# Exploring a minibinder against a bacterial transporter

Our target is a bacterial transporter, or possibly one domain of it.

Target sequence: MLTELDEILKSLAPETDSQQYVFCQVPGDVTAYLEWAPVAIIQEREGSTLILTESAAREAGLEYADTFHRITLMVHSSLQAVGLTAAVSGRLAQAGIAANMVAGYCHDHIFVPAERAEEALGLLSGF

Starting minibinder, 64 residues: SRVREARVYNPSTGRLIARIPLPDPDYTAEAVLTKKGNLYVLIEPKNGVLIPYLRFPKEELERQ

The predicted pose of the binder on its target:
């Protein structure tokens, strides 16, 4: 257990891309937004939250506030890796960095404020 | 092994076009055909989050 988590943390292989991401709230049928290639759709009582690139949001005429960078943990997602989320978000929280984590099918993704992304990447690379 | 799988079928031909292993019983998969004729497969690994996982463009579906 401890060896498995420690091995996963040392092998996170965090990566970022050159894209900025935004969180947008949309009403109604989310199928209308699939063509803008959202990376995640979160269904909520008030409508849906789309996470998509800033360029796609602008093209679609969607409003947004802050921009984020996505850090992808290239280690494969594991629902059985006890403590992974806590270790990752705890490391960022100690530095005062907001972290928005999304579990994908293959990988975990972390959205951090764009201005803190380089620092966040360094912190996650240092386990 | 108790891994379930979702099977995705071409809506025009009925042919099997993908098998998606669902390693957790709580995972679900949903196929959505857009007005442009593209087929998307969405996976919900946890409640309330939909991940667009696969895309089959209209022209690919028509070649089957």
């Amino acid at each position: 257990m401890l060896t498995e988590l420690d091995e996963i943390l040392k092998s996170l292989a965090p990566e970022t891309d050159s894209q900025q991401y935004v969180f947008c709230q949309v009403p109604g049928d989310v199928t209308a937004y699939l063509e803008w290639a959202p990376v995640a759709i979160i269904q909520e009582r008030e409508g849906s939250t789309l996470i998509l690139t800033e360029s796609a949001a602008r093209e679609a005429g969607l409003e947004y506030a802050d921009t984020f960078h996505r850090i992808t943990l290239m280690v494969h997602s594991s629902l059985q890796a006890v403590g992974l989320t806590a270790a990752v978000s705890g490391r960022l929280a100690q530095a005062g960095i907001a972290a928005n984590m999304v579990a994908g099918y293959c990988h975990d993704h972390i959205f951090v404020p764009a201005e803190r992304a380089e620092e966040a990447l360094g912190l996650l690379s240092g386990f | 092994s108790r891994v379930r799988e979702a099977r995705v079928y071409n809506p025009s031909t009925g042919r099997l076009i993908a098998r998606i292993p669902l390693p957790d019983p709580d995972y679900t998969a949903e196929a959505v055909l857009t007005k442009k004729g593209n087929l998307y497969v969405l996976i919900e690994p946890k409640n309330g989050v939909l991940i667009p996982y696969l895309r089959f463009p209209k022209e690919e579906l028509e070649r089957q």

Every structure and every effect on binding we discuss is computed, and none is measured.

## Round 1: P52G

We begin with P52G, which is predicted to bind far more weakly than the starting design, our first incumbent. P52, on the binder's fifth strand, only grazes target L34 and the stretch from P38 to I41. With glycine, the binder cannot be placed reliably. Proline restricts a backbone and glycine frees it, so perhaps this strand needs the stiffness.

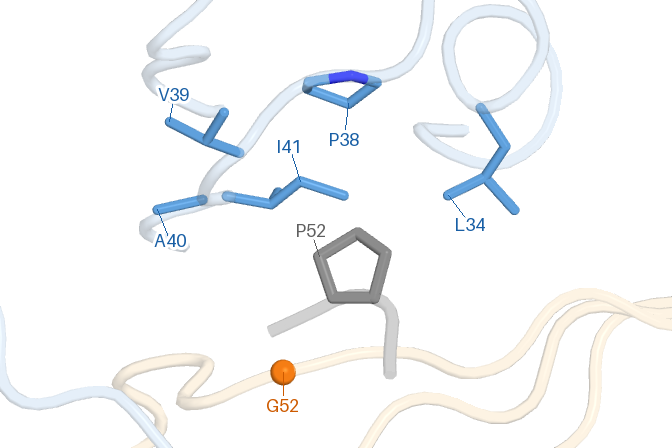
P52G overlaid on the incumbent's pose, with the old side chain gray, the new residue orange, and target L34, P38, V39, A40 and I41 blue. The close-ups each come from a single predicted structure, whose polar contacts are dashed; the description keeps to bonds found in a majority of the models.

## Round 2: L50S

On the same strand, L50S comes out far behind in the prediction. Binder L50 makes a backbone-to-backbone hydrogen bond with target I41 and rests against target I41 and Q43. The serine variant has no dependable bound structure. Serine has the same backbone groups, so the likely loss is leucine's nonpolar bulk.

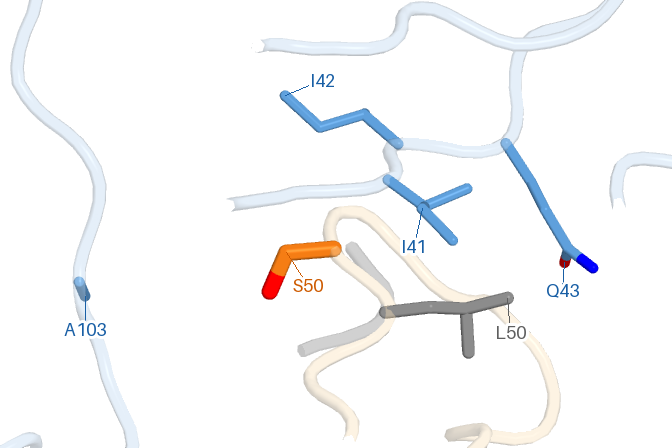
L50S beside target I41, I42, Q43 and A103.

## Round 3: Y40N

With Y40N, predicted affinity decreases. From the binder's fourth strand, Y40 lies against L34 and E35 on a target helix and hydrogen-bonds to that glutamate. The variant's placement is uncertain. Asparagine can also donate a hydrogen bond, but it probably lacks the reach and broad surface of tyrosine.

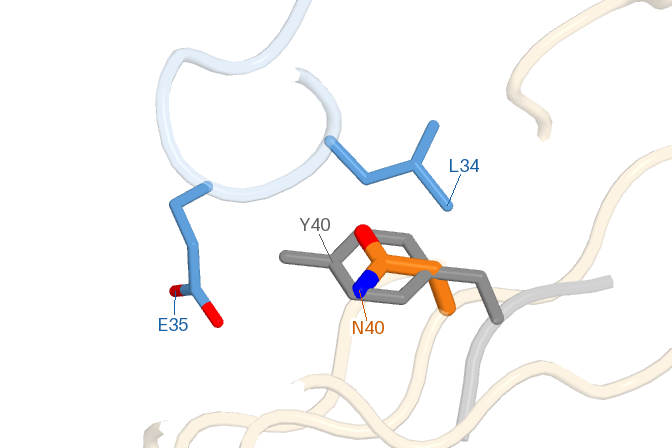
Y40N with target L34 and E35.

## Round 4: Y40I/L50I

The double swap Y40I/L50I is far inferior by the score. Isoleucine cannot reproduce the tyrosine's hydrogen bond to target E35, and it branches closer to the backbone than the leucine that fits against target I41 and Q43. We get no trustworthy complex, and we cannot divide the blame between the swaps.

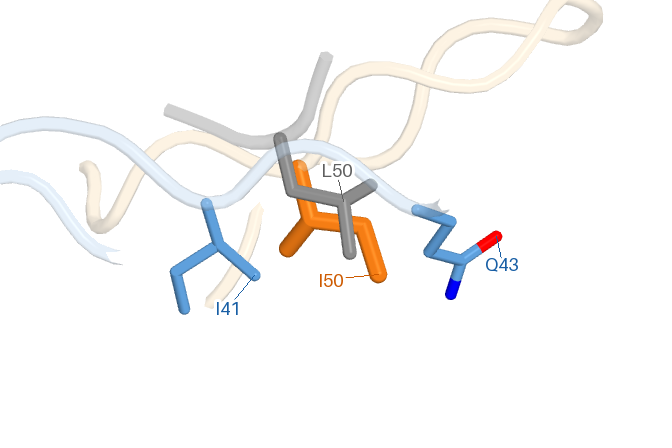
The L50I half of the pair, near target I41 and Q43.

## Round 5: R55V

R55V is predicted to be deleterious. R55, on the binder's fifth strand, makes only glancing contact with target E35, yet valine leaves the binding mode unresolved. Opposite charges attract even without close packing, so the long, positive arginine may offer something that a short, neutral side chain cannot.

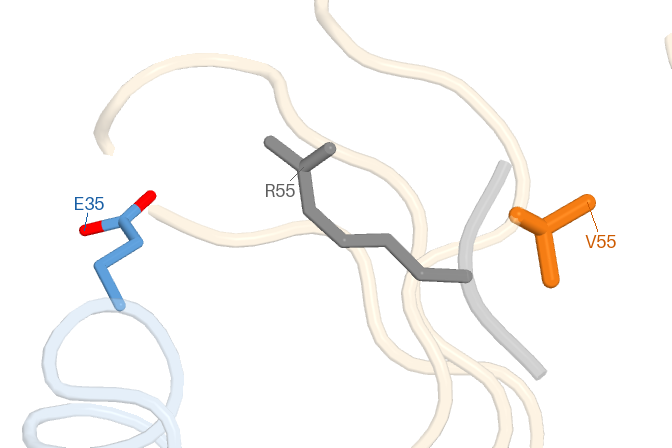
R55V and target E35.

## Round 6: L50H

Now take L50H: predicted affinity decreases sharply. Histidine offers more bulk than serine did, but again no convincing complex forms in the model. A flat, polar ring seems a poor substitute for the leucine that nestles against target I41 and Q43.

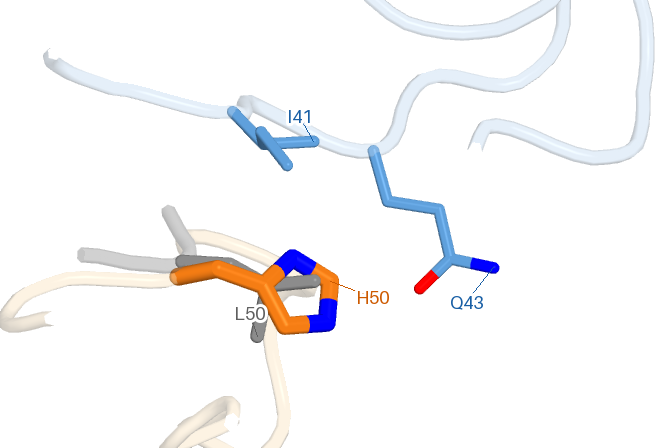
L50H next to target I41 and Q43.

## Round 7: Y40R

Y40R is predicted to bind much more weakly. You might expect arginine to suit target E35, but the binder finds no reliable position. Tyrosine both bonds to that glutamate and covers target L34, and positive charge apparently cannot replace the combination.

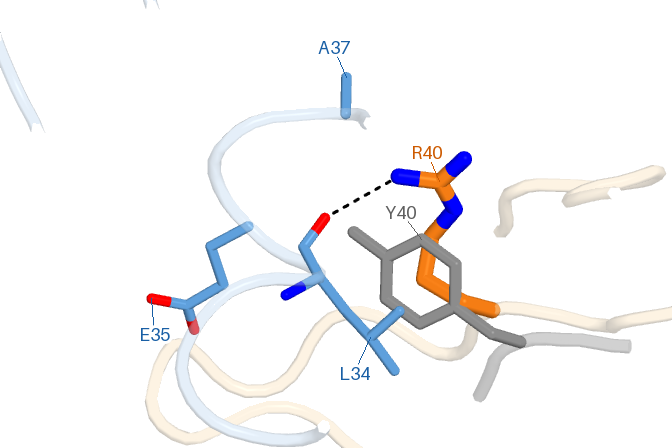
Y40R with target L34, E35 and A37.

## Round 8: P45Q

P45Q comes out ahead in the prediction and becomes the incumbent. On the binder's fourth strand, proline only brushes A103 in a target loop, whereas glutamine hydrogen-bonds to that residue's backbone. Proline has no such polar group, so the new bond is a plausible source of the gain. Elsewhere, binder T34 picks up packing against target E35, and binder I51 against target G104.

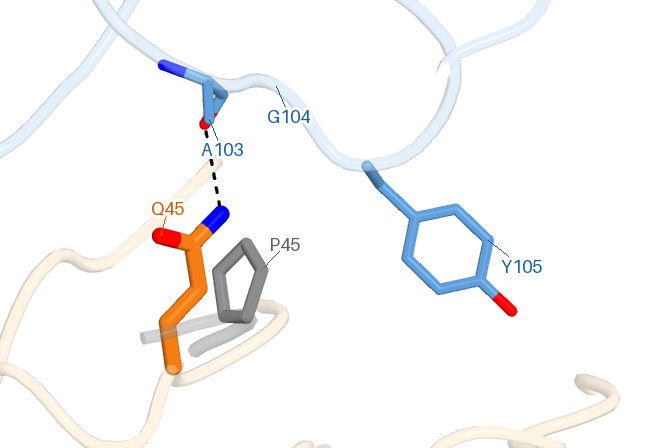
P45Q alongside target A103, G104 and Y105.

## Round 9: P21Y

Against this new incumbent, P21Y is inferior by the score. Position 21, on the binder's second strand, keeps its backbone hydrogen bond to target Y105, and the added ring finds no contact of its own. Binder P23 now meets target Y105, while binder I51 leaves target G104. That trade does not clearly explain the decline.

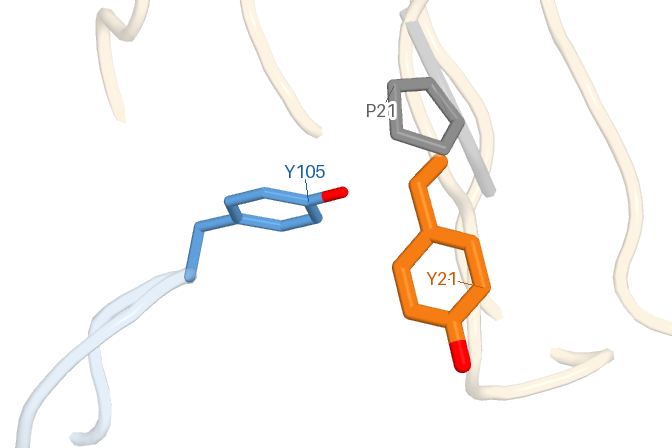
P21Y near target Y105.

## Round 10: Y27W

With Y27W, predicted affinity increases, and we carry the swap forward with P45Q. This binder loop residue leans on target Y105 both before and after. Tryptophan's larger ring system may cover the target tyrosine more fully, although it gains no new partner. Binder I51 loses target G104 here too, so that contact looks dispensable.

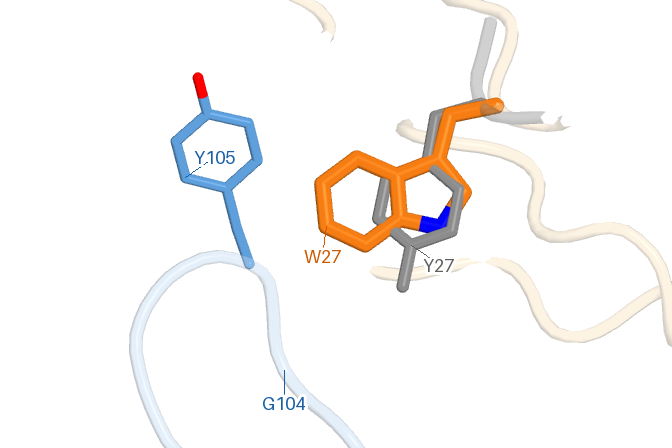
Y27W with target G104 and Y105.

## Round 11: I20V

I20V is predicted to be neutral, and the incumbent stays. Isoleucine on the binder's second strand just reaches target Y105, while valine, one carbon smaller, has no consistent contact with the target. Giving up so marginal a contact appears to cost little.

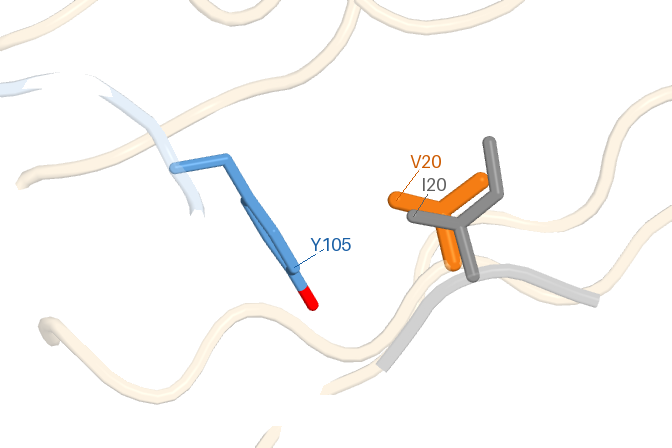
I20V and target Y105.

## Round 12: T34Y/Y40L

T34Y/Y40L comes out far behind in the prediction. Binder T34, on the third strand, and binder Y40 each touch target L34 and hydrogen-bond to target E35. The variant cannot be positioned with any certainty. Leucine lacks a hydroxyl, and a tyrosine in place of threonine may crowd the helix, but either swap could be responsible.

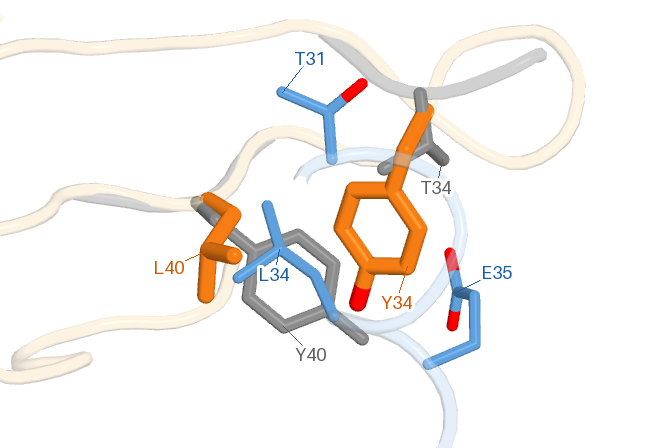
T34Y/Y40L superimposed on the incumbent's pose, with target T31, L34 and E35.

## Round 13: Y40L/I51F

Y40L/I51F is predicted to be strongly deleterious. Again we remove the hydroxyl that bonds to target E35, and now we also enlarge binder I51, which sits against target A40 from the fifth strand. No credible arrangement emerges. Y40L is common to this round and the previous one, which makes it a suspect, but neither round tests it alone.

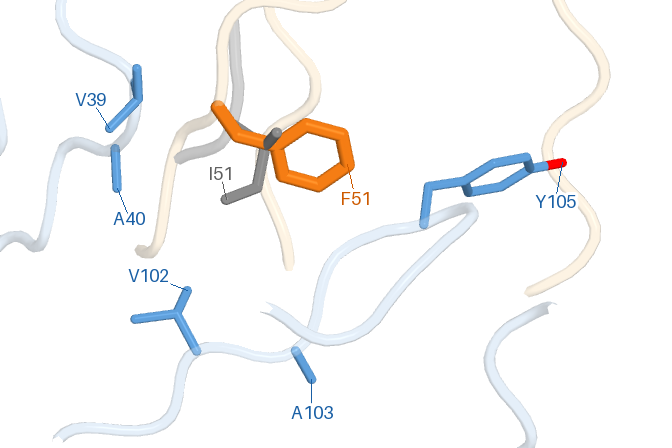
The I51F half of the pair, among target V39, A40, V102, A103 and Y105.

## Round 14: P52G

P52G returns on the current incumbent, and predicted affinity again decreases steeply. Binder P52 now rests against target P38, while glycine leaves the complex undefined. The swaps adopted since the first round do not make up for losing proline, whether its role is packing, stiffness or both.

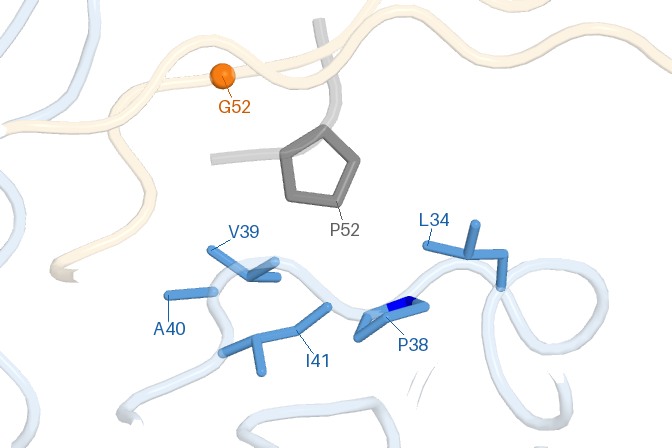
P52G laid over the incumbent's pose, with target L34, P38, V39, A40 and I41.

## Round 15: I20W

By the score, I20W is far inferior. The binder's isoleucine only skims target Y105, and with tryptophan we have no reliable contacts to inspect. Since the smaller valine is tolerated, the large ring may simply not fit, either at the interface or within the binder's own fold.

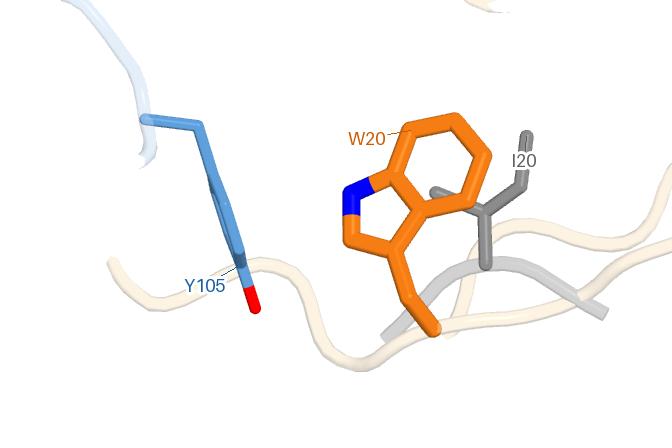
I20W beside target Y105.

## Round 16: L50E

L50E is predicted to bind far more weakly. A negative charge replaces the leucine lying against target I41 and Q43, and the binder's position becomes uncertain. Serine, histidine and glutamate differ in size and shape, but all are more polar than leucine, which suggests that this site favors nonpolar packing.

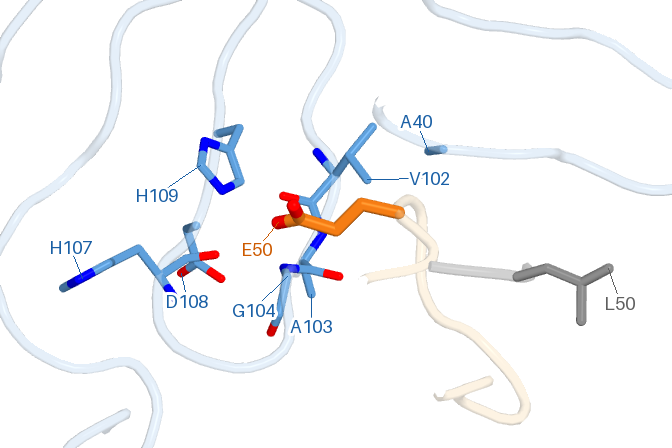
L50E overlaid on the incumbent's pose, with target A40, V102, A103, G104, H107, D108 and H109.

## Round 17: V32A/Y53L

V32A/Y53L is predicted to bind more tightly, and both swaps join the incumbent. On the binder's third strand, valine presses against target T31 and L34, which alanine scarcely reaches. On the fifth strand, leucine takes over tyrosine's contact with target Y105, so that contact does not require an aromatic ring. Smaller side chains might let the surfaces settle together, but the contacts show no clear cause, and neither swap can claim the credit alone.

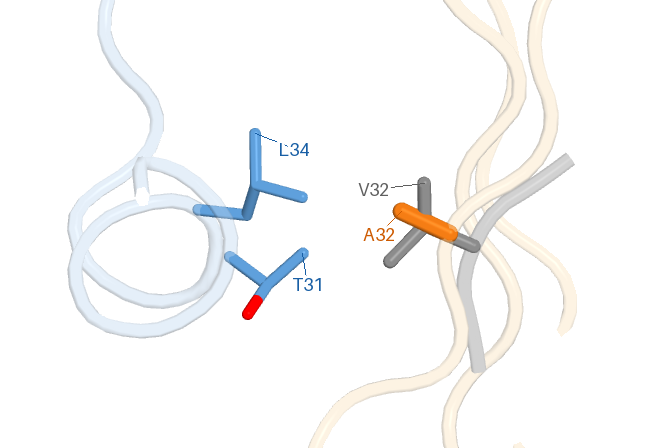
The V32A half of the pair, with target T31 and L34.

## Round 18: T13D/P52D

With T13D/P52D, predicted affinity decreases greatly. T13 lies in a binder loop with no lasting target contact, while binder P52 sits against target P38. The variant yields no dependable complex. Given the glycine results, losing proline is the likelier cause, though T13D may contribute.

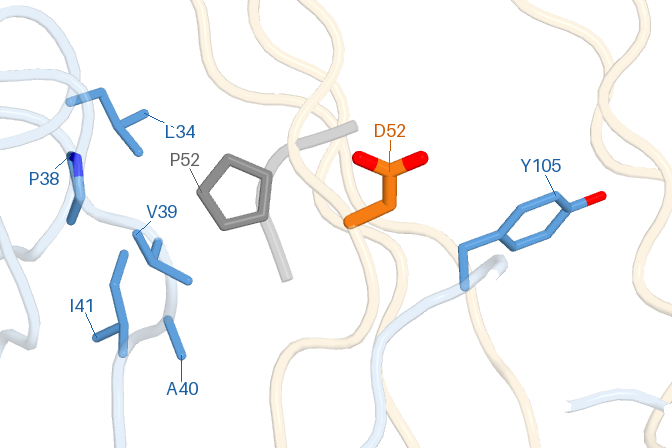
P52D superimposed on the incumbent's pose, with target L34, P38, V39, A40, I41 and Y105.

## Round 19: E44Q

E44Q comes out about level in the prediction, so we keep the incumbent. At this position on the binder's fourth strand, glutamate and glutamine both just graze target Q43, and the charge seems to matter little. The backbone hydrogen bond from binder G48 to target Q43 becomes a backbone-to-backbone one, with no evident benefit.

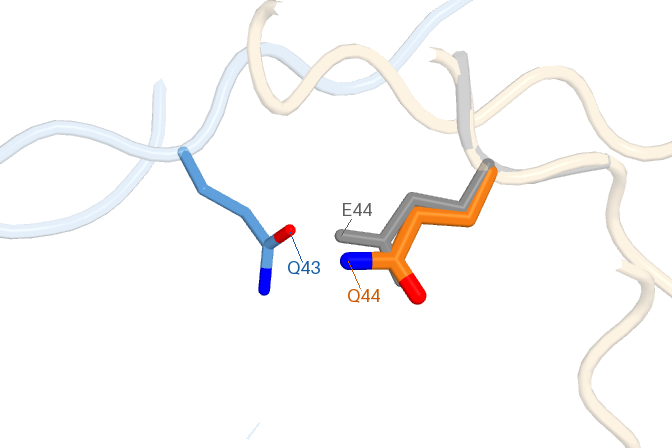
E44Q near target Q43.

## The overall best design

Our best design is the one from round 17, carrying Y27W/V32A/P45Q/Y53L. It is predicted to bind far more tightly than the starting design, and its interface is modelled with confidence.

Final sequence: SRVREARVYNPSTGRLIARIPLPDPDWTAEAALTKKGNLYVLIEQKNGVLIPLLRFPKEELERQ

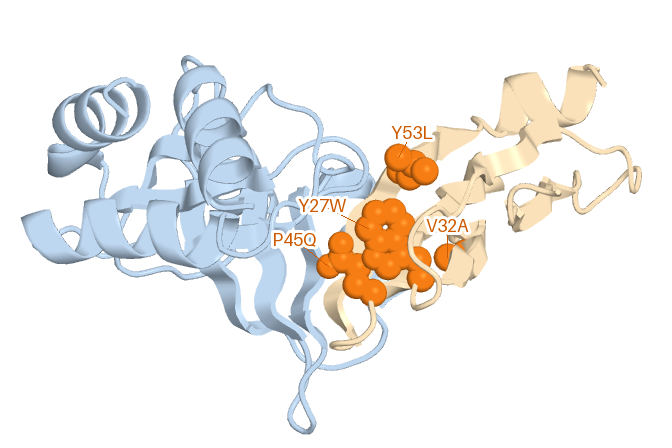
The whole final complex, with the target pale blue, the binder pale orange, and side chains that differ from the start as orange spheres.

## What this target wants from a binder

First, the predictions favor a binder strand running along the target strand from V39 to Q43. Binder G48 and L50 supply backbone hydrogen bonds, while binder V49, L50, I51 and P52 supply nonpolar packing. Leucine is favored at position 50 over every polar replacement tried, and proline at 52 over flexible glycine.

Second, at the target helix, they favor covering L34 and surrounding E35 with polar and positive partners. Binder T34, N38 and Y40 hydrogen-bond to the glutamate, binder K36 lies against it, and binder R55 forms a salt bridge with it in the final model. Tyrosine, with both a ring and a hydroxyl, is the preferred residue at binder position 40.

Third, at the target loop, they favor nonpolar side chains around Y105. Binder I20, W27, I43 and L53 provide these, with tryptophan preferred to tyrosine at 27, and binder P21 adds a backbone hydrogen bond. Nearby, glutamine at binder position 45 reaches the backbone of target A103. Alanine at binder position 32 and leucine at 53 are supported only as a pair.

What the predictions disfavor in the binder is a polar residue at 50, the loss of Y40 or P52, valine in place of R55, and large rings at 20 or 21. Even a residue that hardly meets the target can be costly to replace.